Nanobody design against a DUF3224 domain-containing protein from Saccharophagus degradans

Target sequence: MQIKGTFNVSQWQETTHVEAPRKMSSAKVQYQLAGDIEGVTDIVYAMCYLSESQAVFQGVHQVSAIINGKKGTFAMLENGEFIAPATSGTWQIVKGSGTEELTNIAGEGTFKAEHGGEMKYELNIRV

Starting nanobody sequence: QVQLQESGGGLVQTGGSLRLSCKASGRTSSIKINAWSRQAPGKQREFVASIMKSFGIAYYSGSVKGRFTVSRDNAKETVYLQMNDLKPEDSAVYYCAALGDDNWDPDSDDYDYWGRGTQVTVSS

A model of the two together, with the target as the first chain:
């Protein structure tokens, strides 16, 4: 089934590990998810900045959510890139990570955001 | 060690638009987050919008979401606030702010650096 929505930053805590020649950092981040996913995701990112206008990143999510009236948690793997003015990437649900009513959740999708704009997701899931 | 200079304030009619600018100088490489707050006479300063220097991720107060857009020109070290569909209740002194800390609470008003402010007045 296809699910869609938006997300907003509620926390961002970044630590730089390498300053030069390319900045590398990690971040503890939280998003509020709205739309077909109603919940929160806590993320740990690893990021490499190629310039002020270009970066790549990977993250691991722990999502706590209600989807179509079913409550539970699951993990996702994220791969993403920033190429100004847009940020985009993929979300992959970790098979076997679901709990409660989402025990069998699986799927994948994409997200995107433009500079200063709305952050959007689309996933195809199996519950 | 960061100086912030706002510009672009003025008088505008209800329903009109203004664009505020905030130029940063000094140790601008230390800036992680930019923000706009505002203060009307007799009221506490309130959060308007914030934007991450990296990635361009932004957050808006409920009162301005959909009408205001924050953006950043990294080459010019300048932050903008595009204000559309202005209302009398948007009248205030608008302050630019910046944070050098990697700990970001998007709707916080707790910033390291503040500008002197620019007046926006929206007439009926």
């Amino acid at each position: 089934m296809q699910i869609k929505g938006t997300f907003n930053v509620s926390q961002w805590q970044e630590t730089t590990h390498v300053e030069a020649p390319r900045k590398m950092s990690s971040a503890k981040v939280q998003y509020q998810l709205a739309g077909d996913i109603e919940g929160v995701t806590d993320i740990v990112y690893a990021m490499c900045y190629l310039s002020e206008s270009q970066a790549v990143f990977q993250g691991v999510h722990q999502v706590s959510a209600i989807i179509n009236g079913k409550k539970g948690t699951f993990a996702m793997l994220e791969n993403g890139e920033f190429i100004a003015p847009a940020t985009s990437g993929t979300w992959q649900i970790v098979k076997g990570s679901g709990t409660e009513e989402l025990t069998n959740i699986a799927g994948e999708g994409t997200f995107k955001a433009e500079h200063g704009g709305e952050m959007k997701y689309e996933l195809n899931i199996r519950v | 060690q960061v100086q912030l200079q706002e510009s672009g304030g003025g008088l505008v009619q209800t329903g009109g638009s203004l664009r505020l600018s905030c130029k940063a100088s000094g140790r601008t490489s230390s800036i992680k987050i930019n923000a706009w707050s505002r203060q009307a006479p007799g009221k506490q300063r309130e959060f308007v919008a914030s934007i991450m220097k990296s990635f361009g991720i932004a957050y808006y107060s409920g009162s301005v979401k959909g009408r205001f857009t924050v953006s950043r020109d990294n080459a010019k070290e300048t932050v903008y606030l595009q204000m559309n569909d202005l209302k009398p209740e948007d009248s205030a002194v608008y302050y630019c702010a910046a944070l050098g800390d990697d700990n970001w609470d998007p709707d916080s008003d707790d910033y390291d650096y503040w500008g002197r402010g620019t007046q926006v007045t929206v007439s009926s």

The site comprised the target's strand residues from N8 to T16, a neighbouring patch including K23, M47, Y49, A55 and F82, and the loop from H115 to E118. The starting binder lay along the strand with CDR3, while CDR2 and nearby framework residues covered the patch and the loop. Residues are numbered sequentially along each chain, without an antibody numbering scheme. All structures and binding outcomes here were computed, and none was measured.

Round 1. For D102A in the binder's CDR3, predicted binding to the target was about level with the starting design. The aspartate had rested against the target's E14, putting two negative charges close together. Alanine kept the contact and removed the repulsion, so the lack of a gain suggested that this charge pairing cost little. The swap was not kept.

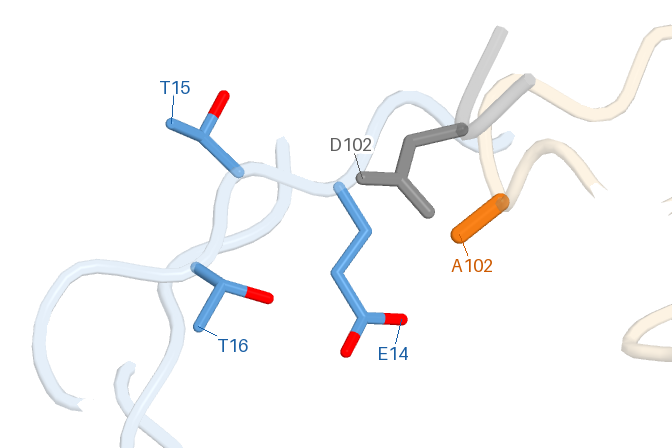
D102A beside the target's E14, T15 and T16, with the old side chain in gray, the new one in orange and target residues in blue. The close-ups each come from a single predicted structure, whose polar contacts are dashed; only those that persist from model to model count as bonds in the text.

Round 2. With D102R, the complex was predicted to be far less stable than the starting one. Arginine might in principle have paired with the target's E14, but the variant could not be placed on the target with confidence. Since alanine was tolerated, the long side chain or its positive charge may have been a poor fit here. The starting design stayed in place.

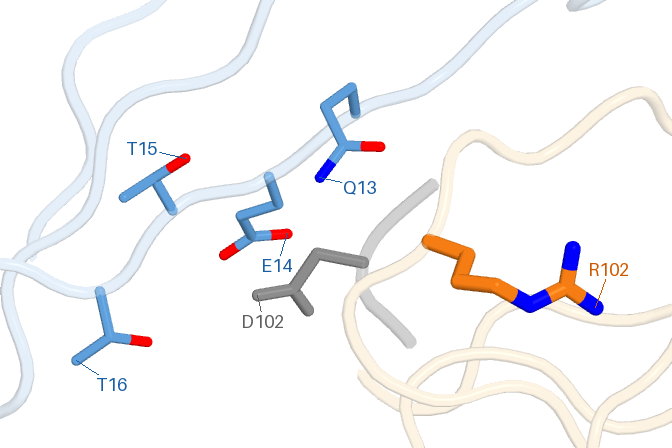
D102R with the target's Q13, E14, T15 and T16.

Round 3. Predicted binding after K32Q, F55Y, D102S and N103D together was greatly reduced. The binder's K32, in CDR1, had been near the like-charged target K23, while its D102 and N103 had touched the target's E14 and Q13. Its F55, in CDR2, had nestled among the target's W12, M47, Y49, A55, F57 and F82. No reliable pose emerged. Adding a hydroxyl in that largely hydrophobic pocket could have been costly, but no single swap could be blamed, and all were dropped.

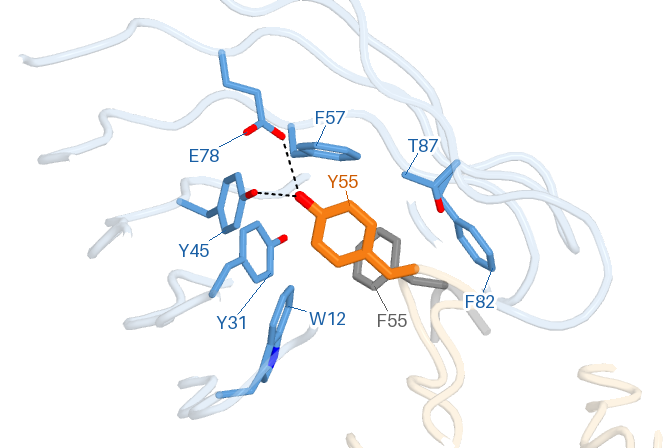
F55Y among the target's W12, Y31, Y45, F57, E78, F82 and T87.

Round 4. Modelled binding of the target after P106S deteriorated sharply. This CDR3 proline had lain against the target's V9 and S10, and the serine variant had no dependable docked position. Proline offers a nonpolar ring and restricts the backbone, so serine probably gave up both packing and loop shape. The proline was retained.

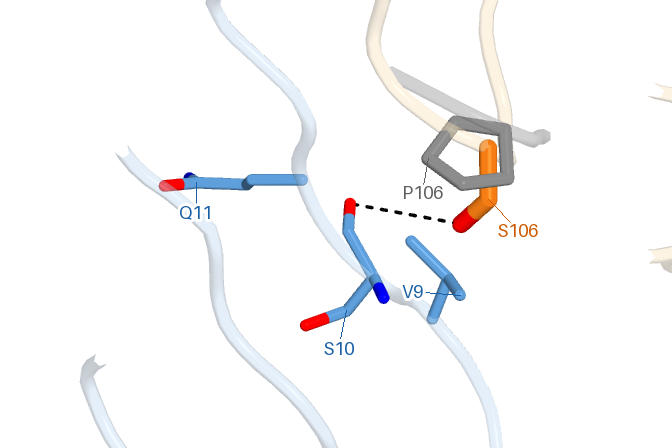
P106S next to the target's V9, S10 and Q11.

Round 5. Introduced into the starting design, S54E produced a predicted gain in binding. The CDR2 serine had only grazed the target's Y49. The longer glutamate packed against that tyrosine, hydrogen-bonded to it and formed a salt bridge with the target's K23. These additions apparently outweighed its closeness to the target's negative E14 and the lost contact between binder F55 and target F57. This became the best design so far.

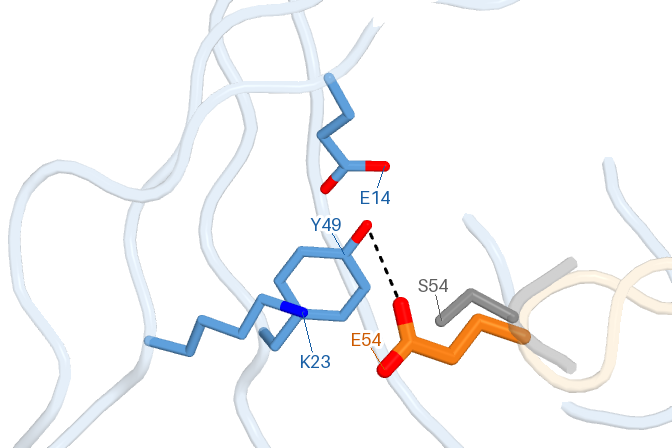
S54E with the target's E14, K23 and Y49.

Round 6. W104M: predicted binding fell far below that of the best design so far. The CDR3 tryptophan had covered the target's V9 and W12 and made a backbone-to-backbone hydrogen bond with the latter. With methionine, the binder's placement became uncertain. A slim, flexible chain probably could not replace the broad, rigid ring, although both are hydrophobic. The swap was discarded.

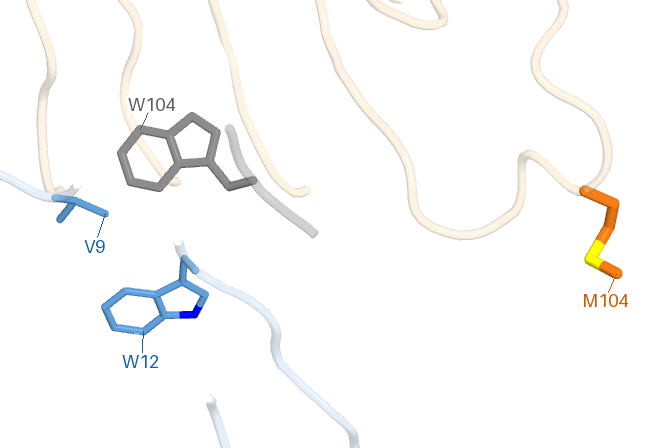
W104M, laid onto the earlier design's pose, with the target's V9 and W12.

Round 7. For D105I in CDR3, predicted binding to the target was higher. Aspartate and isoleucine each only brushed the target's S10, so the contacts did not explain the gain. Removing a charge at the edge of the interface, or stiffening the loop with a branched side chain, may have helped. D105I joined S54E in the best design so far.

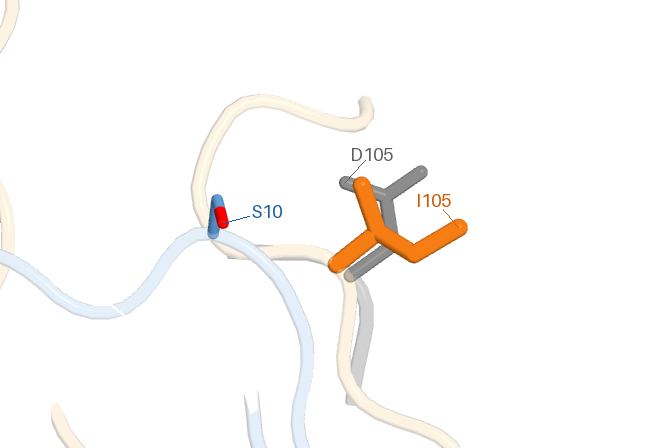
D105I near the target's S10.

Round 8. With N103L, the complex was expected to be about as stable as before. The CDR3 asparagine had touched the target's Q13, and leucine reached its Q11 as well. Meanwhile the binder's D102 stopped packing against the target's E14, which may have offset the extra contact. The swap was not carried forward.

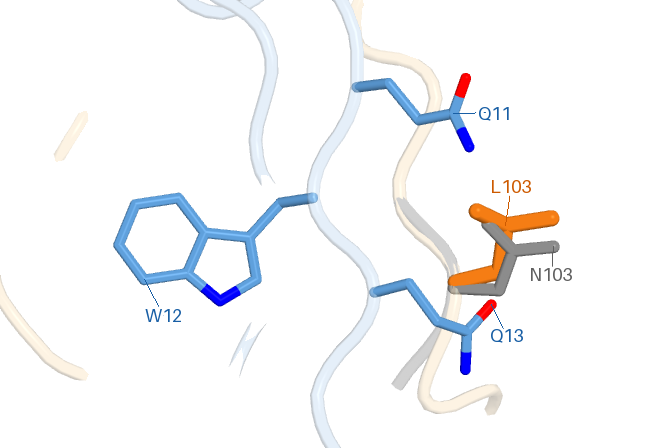
N103L alongside the target's Q11, W12 and Q13.

Round 9. Predicted binding after S30R, Y59L, L99K and D102N together was greatly improved. Binder positions 30 in CDR1 and 99 in CDR3 had no lasting target contact before or after. L59 in CDR2 touched the target's N8, as the tyrosine had. N102 kept the packing and backbone hydrogen bond that the aspartate had with target E14 in the preceding design, now without a negative charge.

The new contacts arose elsewhere: binder A58 made a backbone hydrogen bond with target G117, binder K65 formed a salt bridge with target E118, and binder I105 packed against target Q11. Binder I57 lost its contact with target W12. This suggested a small reseating of the nanobody, which could not be credited to any one swap. All four were kept in the best design so far.

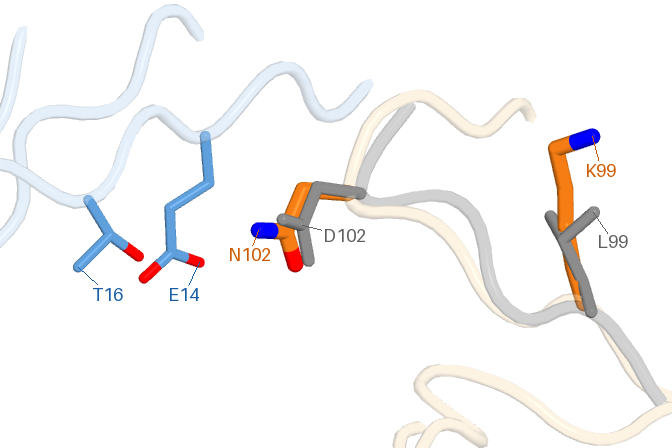
D102N and L99K with the target's E14 and T16.

Round 10. Modelled binding of the target after I51L, F55L, G56A and A58G, all in CDR2, deteriorated severely. On the binder, L51 still touched target H115, and L55 stayed in the pocket, losing target A55 but gaining a hydrogen bond from its backbone to target T87. The binder's A56 kept its backbone bond to target G116 and added packing against target F82 and H115. Its G58, however, lost the bond to target G117 and only skimmed the surface.

In CDR3, binder N102 traded its backbone-to-backbone bond with target E14 for other hydrogen bonding, and binder I105 left target Q11. The new contacts evidently did not make up for the changes as a whole, and the set was dropped.

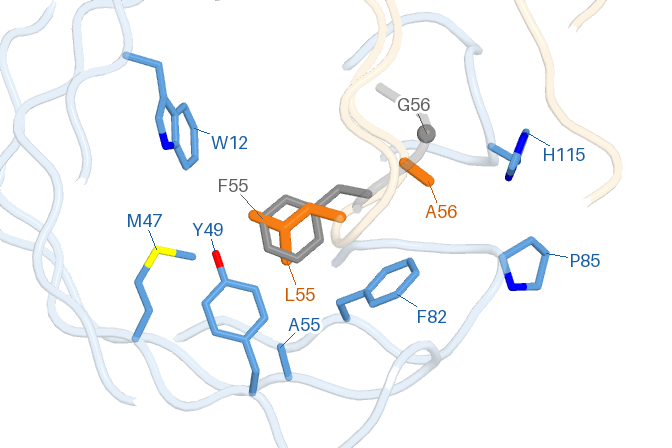
F55L and G56A with the target's W12, M47, Y49, A55, F82, P85 and H115.

Round 11. Introduced into the best design so far, E54S, L59Y, N102D and I105D produced a large predicted loss in binding. Each restored a starting residue. On the binder, S54 gave up the salt bridge to target K23, D102 lost the backbone bond to target E14, and D105 made only glancing contact with target S10 and Q11. Binder Y59 still touched target N8, but the backbone bond to target G117 disappeared. The result agreed with rounds 5 and 7, though the shares of the loss could not be separated. None of the reversions was kept.

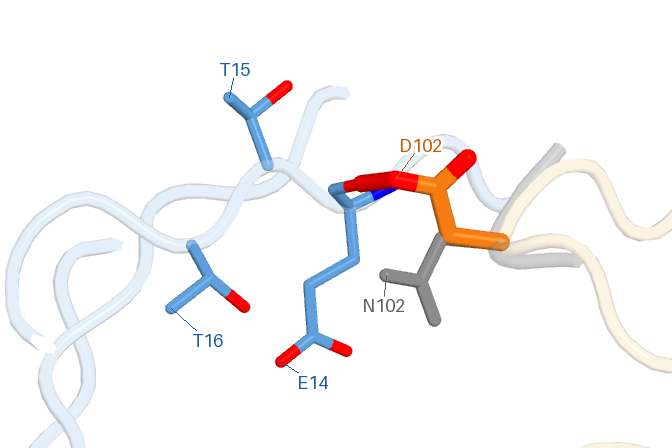
N102D beside the target's E14, T15 and T16.

Round 12. F55L alone: predicted binding dropped steeply against the best design so far. Leucine still touched the target's W12, M47, Y49 and F82, but no longer its A55. The backbone-to-backbone bonds from binder G56, A58 and N102 to target G116, G117 and E14 were also lost. The phenyl ring therefore seemed to fill the pocket in a way that positioned both loops, and this swap could have been enough to cause the loss in round 10. Phenylalanine stayed.

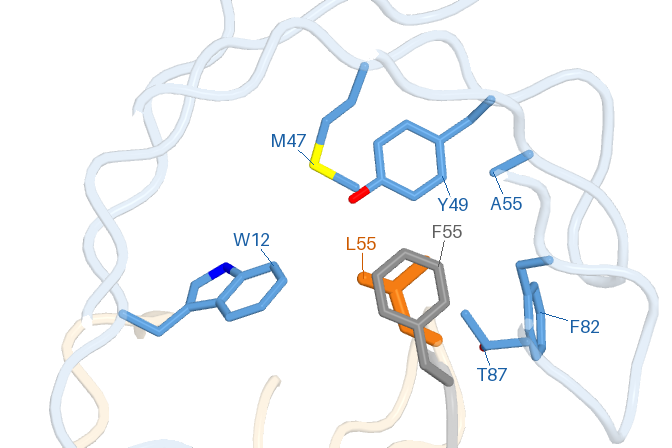
F55L among the target's W12, M47, Y49, A55, F82 and T87.

Round 13. For P106V, predicted binding to the target was much lower. Valine kept the contact with target V9 and exchanged packing on target S10 for a backbone hydrogen bond, while binder I105 lost its contact with target Q11. Taken with the serine result, this suggested that proline's ring and backbone constraint mattered more than hydrophobicity alone. The swap was set aside.

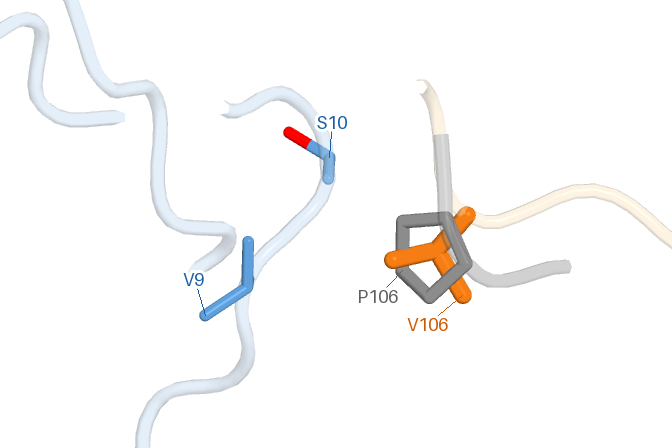
P106V next to the target's V9 and S10.

Round 14. With N102L, the complex was predicted to be much less stable. Leucine kept both the packing and the backbone bond with target E14, so the local contacts did not explain the loss. Further off, binder I57 gained contact with target V9 and W12, but the bond from binder A58 to target G117 and the packing of binder I105 on target Q11 vanished. A bulky nonpolar group beside the glutamate may have shifted the binder. Asparagine was retained.

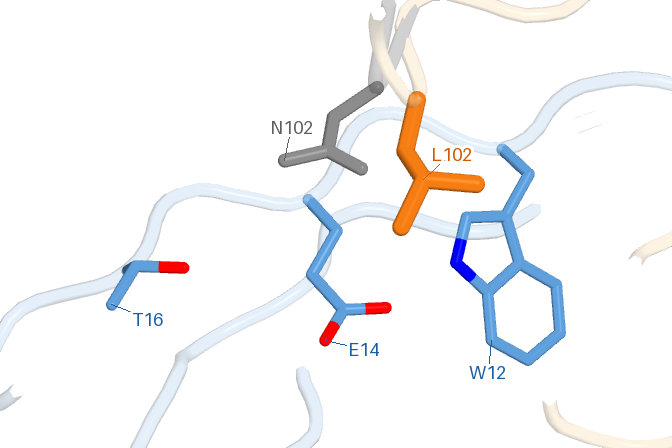
N102L with the target's W12, E14 and T16.

Round 15. Predicted binding after E54S, L59Y, N102D and D110N together was reduced. Binder S54 lost the salt bridge to target K23, and binder D102 brought a negative charge back beside target E14 while losing the backbone bond. Binder Y59 still met target N8, and position 110 in CDR3 had no persistent contact either way. The links to target Q11, G117 and E118 also went. The loss was milder than in round 11, perhaps because the binder kept I105, although D110N also differed. The set was not kept.

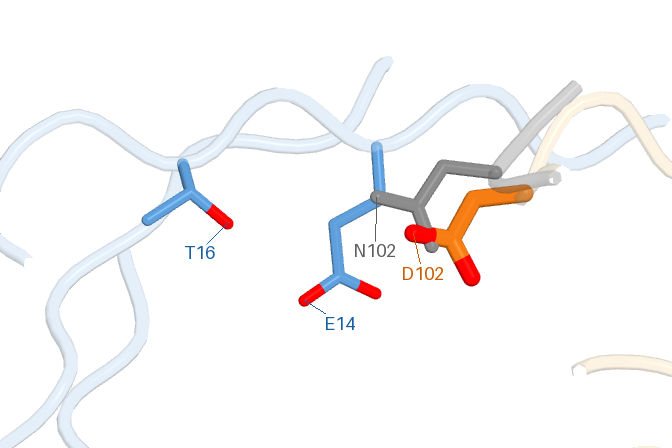
N102D beside the target's E14 and T16.

The best design overall came from round 9 and carried S30R, S54E, Y59L, L99K, D102N and D105I. It was predicted to bind far better than the start, with a confidently modelled interface.

Final nanobody sequence: QVQLQESGGGLVQTGGSLRLSCKASGRTSRIKINAWSRQAPGKQREFVASIMKEFGIALYSGSVKGRFTVSRDNAKETVYLQMNDLKPEDSAVYYCAAKGDNNWIPDSDDYDYWGRGTQVTVSS

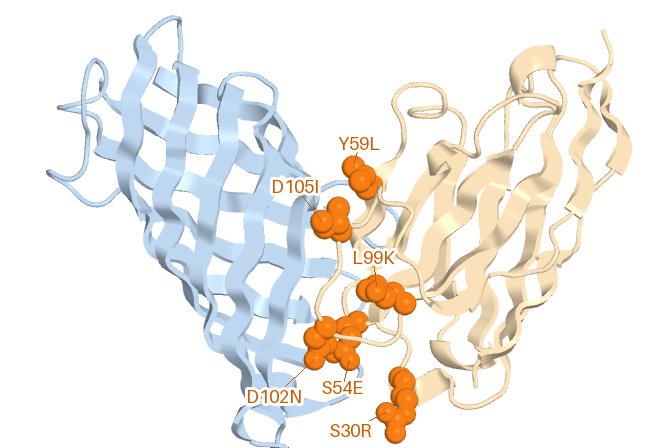
The whole final complex, with the target in pale blue, the binder in pale orange and side chains that differ from the start as orange spheres.

For this target, the predictions favored an interface carried by three binder rings: F55 in the pocket lined by target W12, M47, Y49, A55 and F82, W104 over target V9 and W12, and P106 against target V9 and S10. They also favored glutamate at binder position 54, within reach of target K23 and Y49, and isoleucine over aspartate at 105. Binder position 102 seemed to suit a compact side chain, with asparagine in the best design, while 103 accepted either asparagine or leucine. The best model also had backbone hydrogen bonds to the target's strand and its H115 to G117 loop, plus a salt bridge from binder K65 to target E118. The predictions argued against replacing any of the three rings, even with another hydrophobic residue, and against arginine or leucine at binder position 102.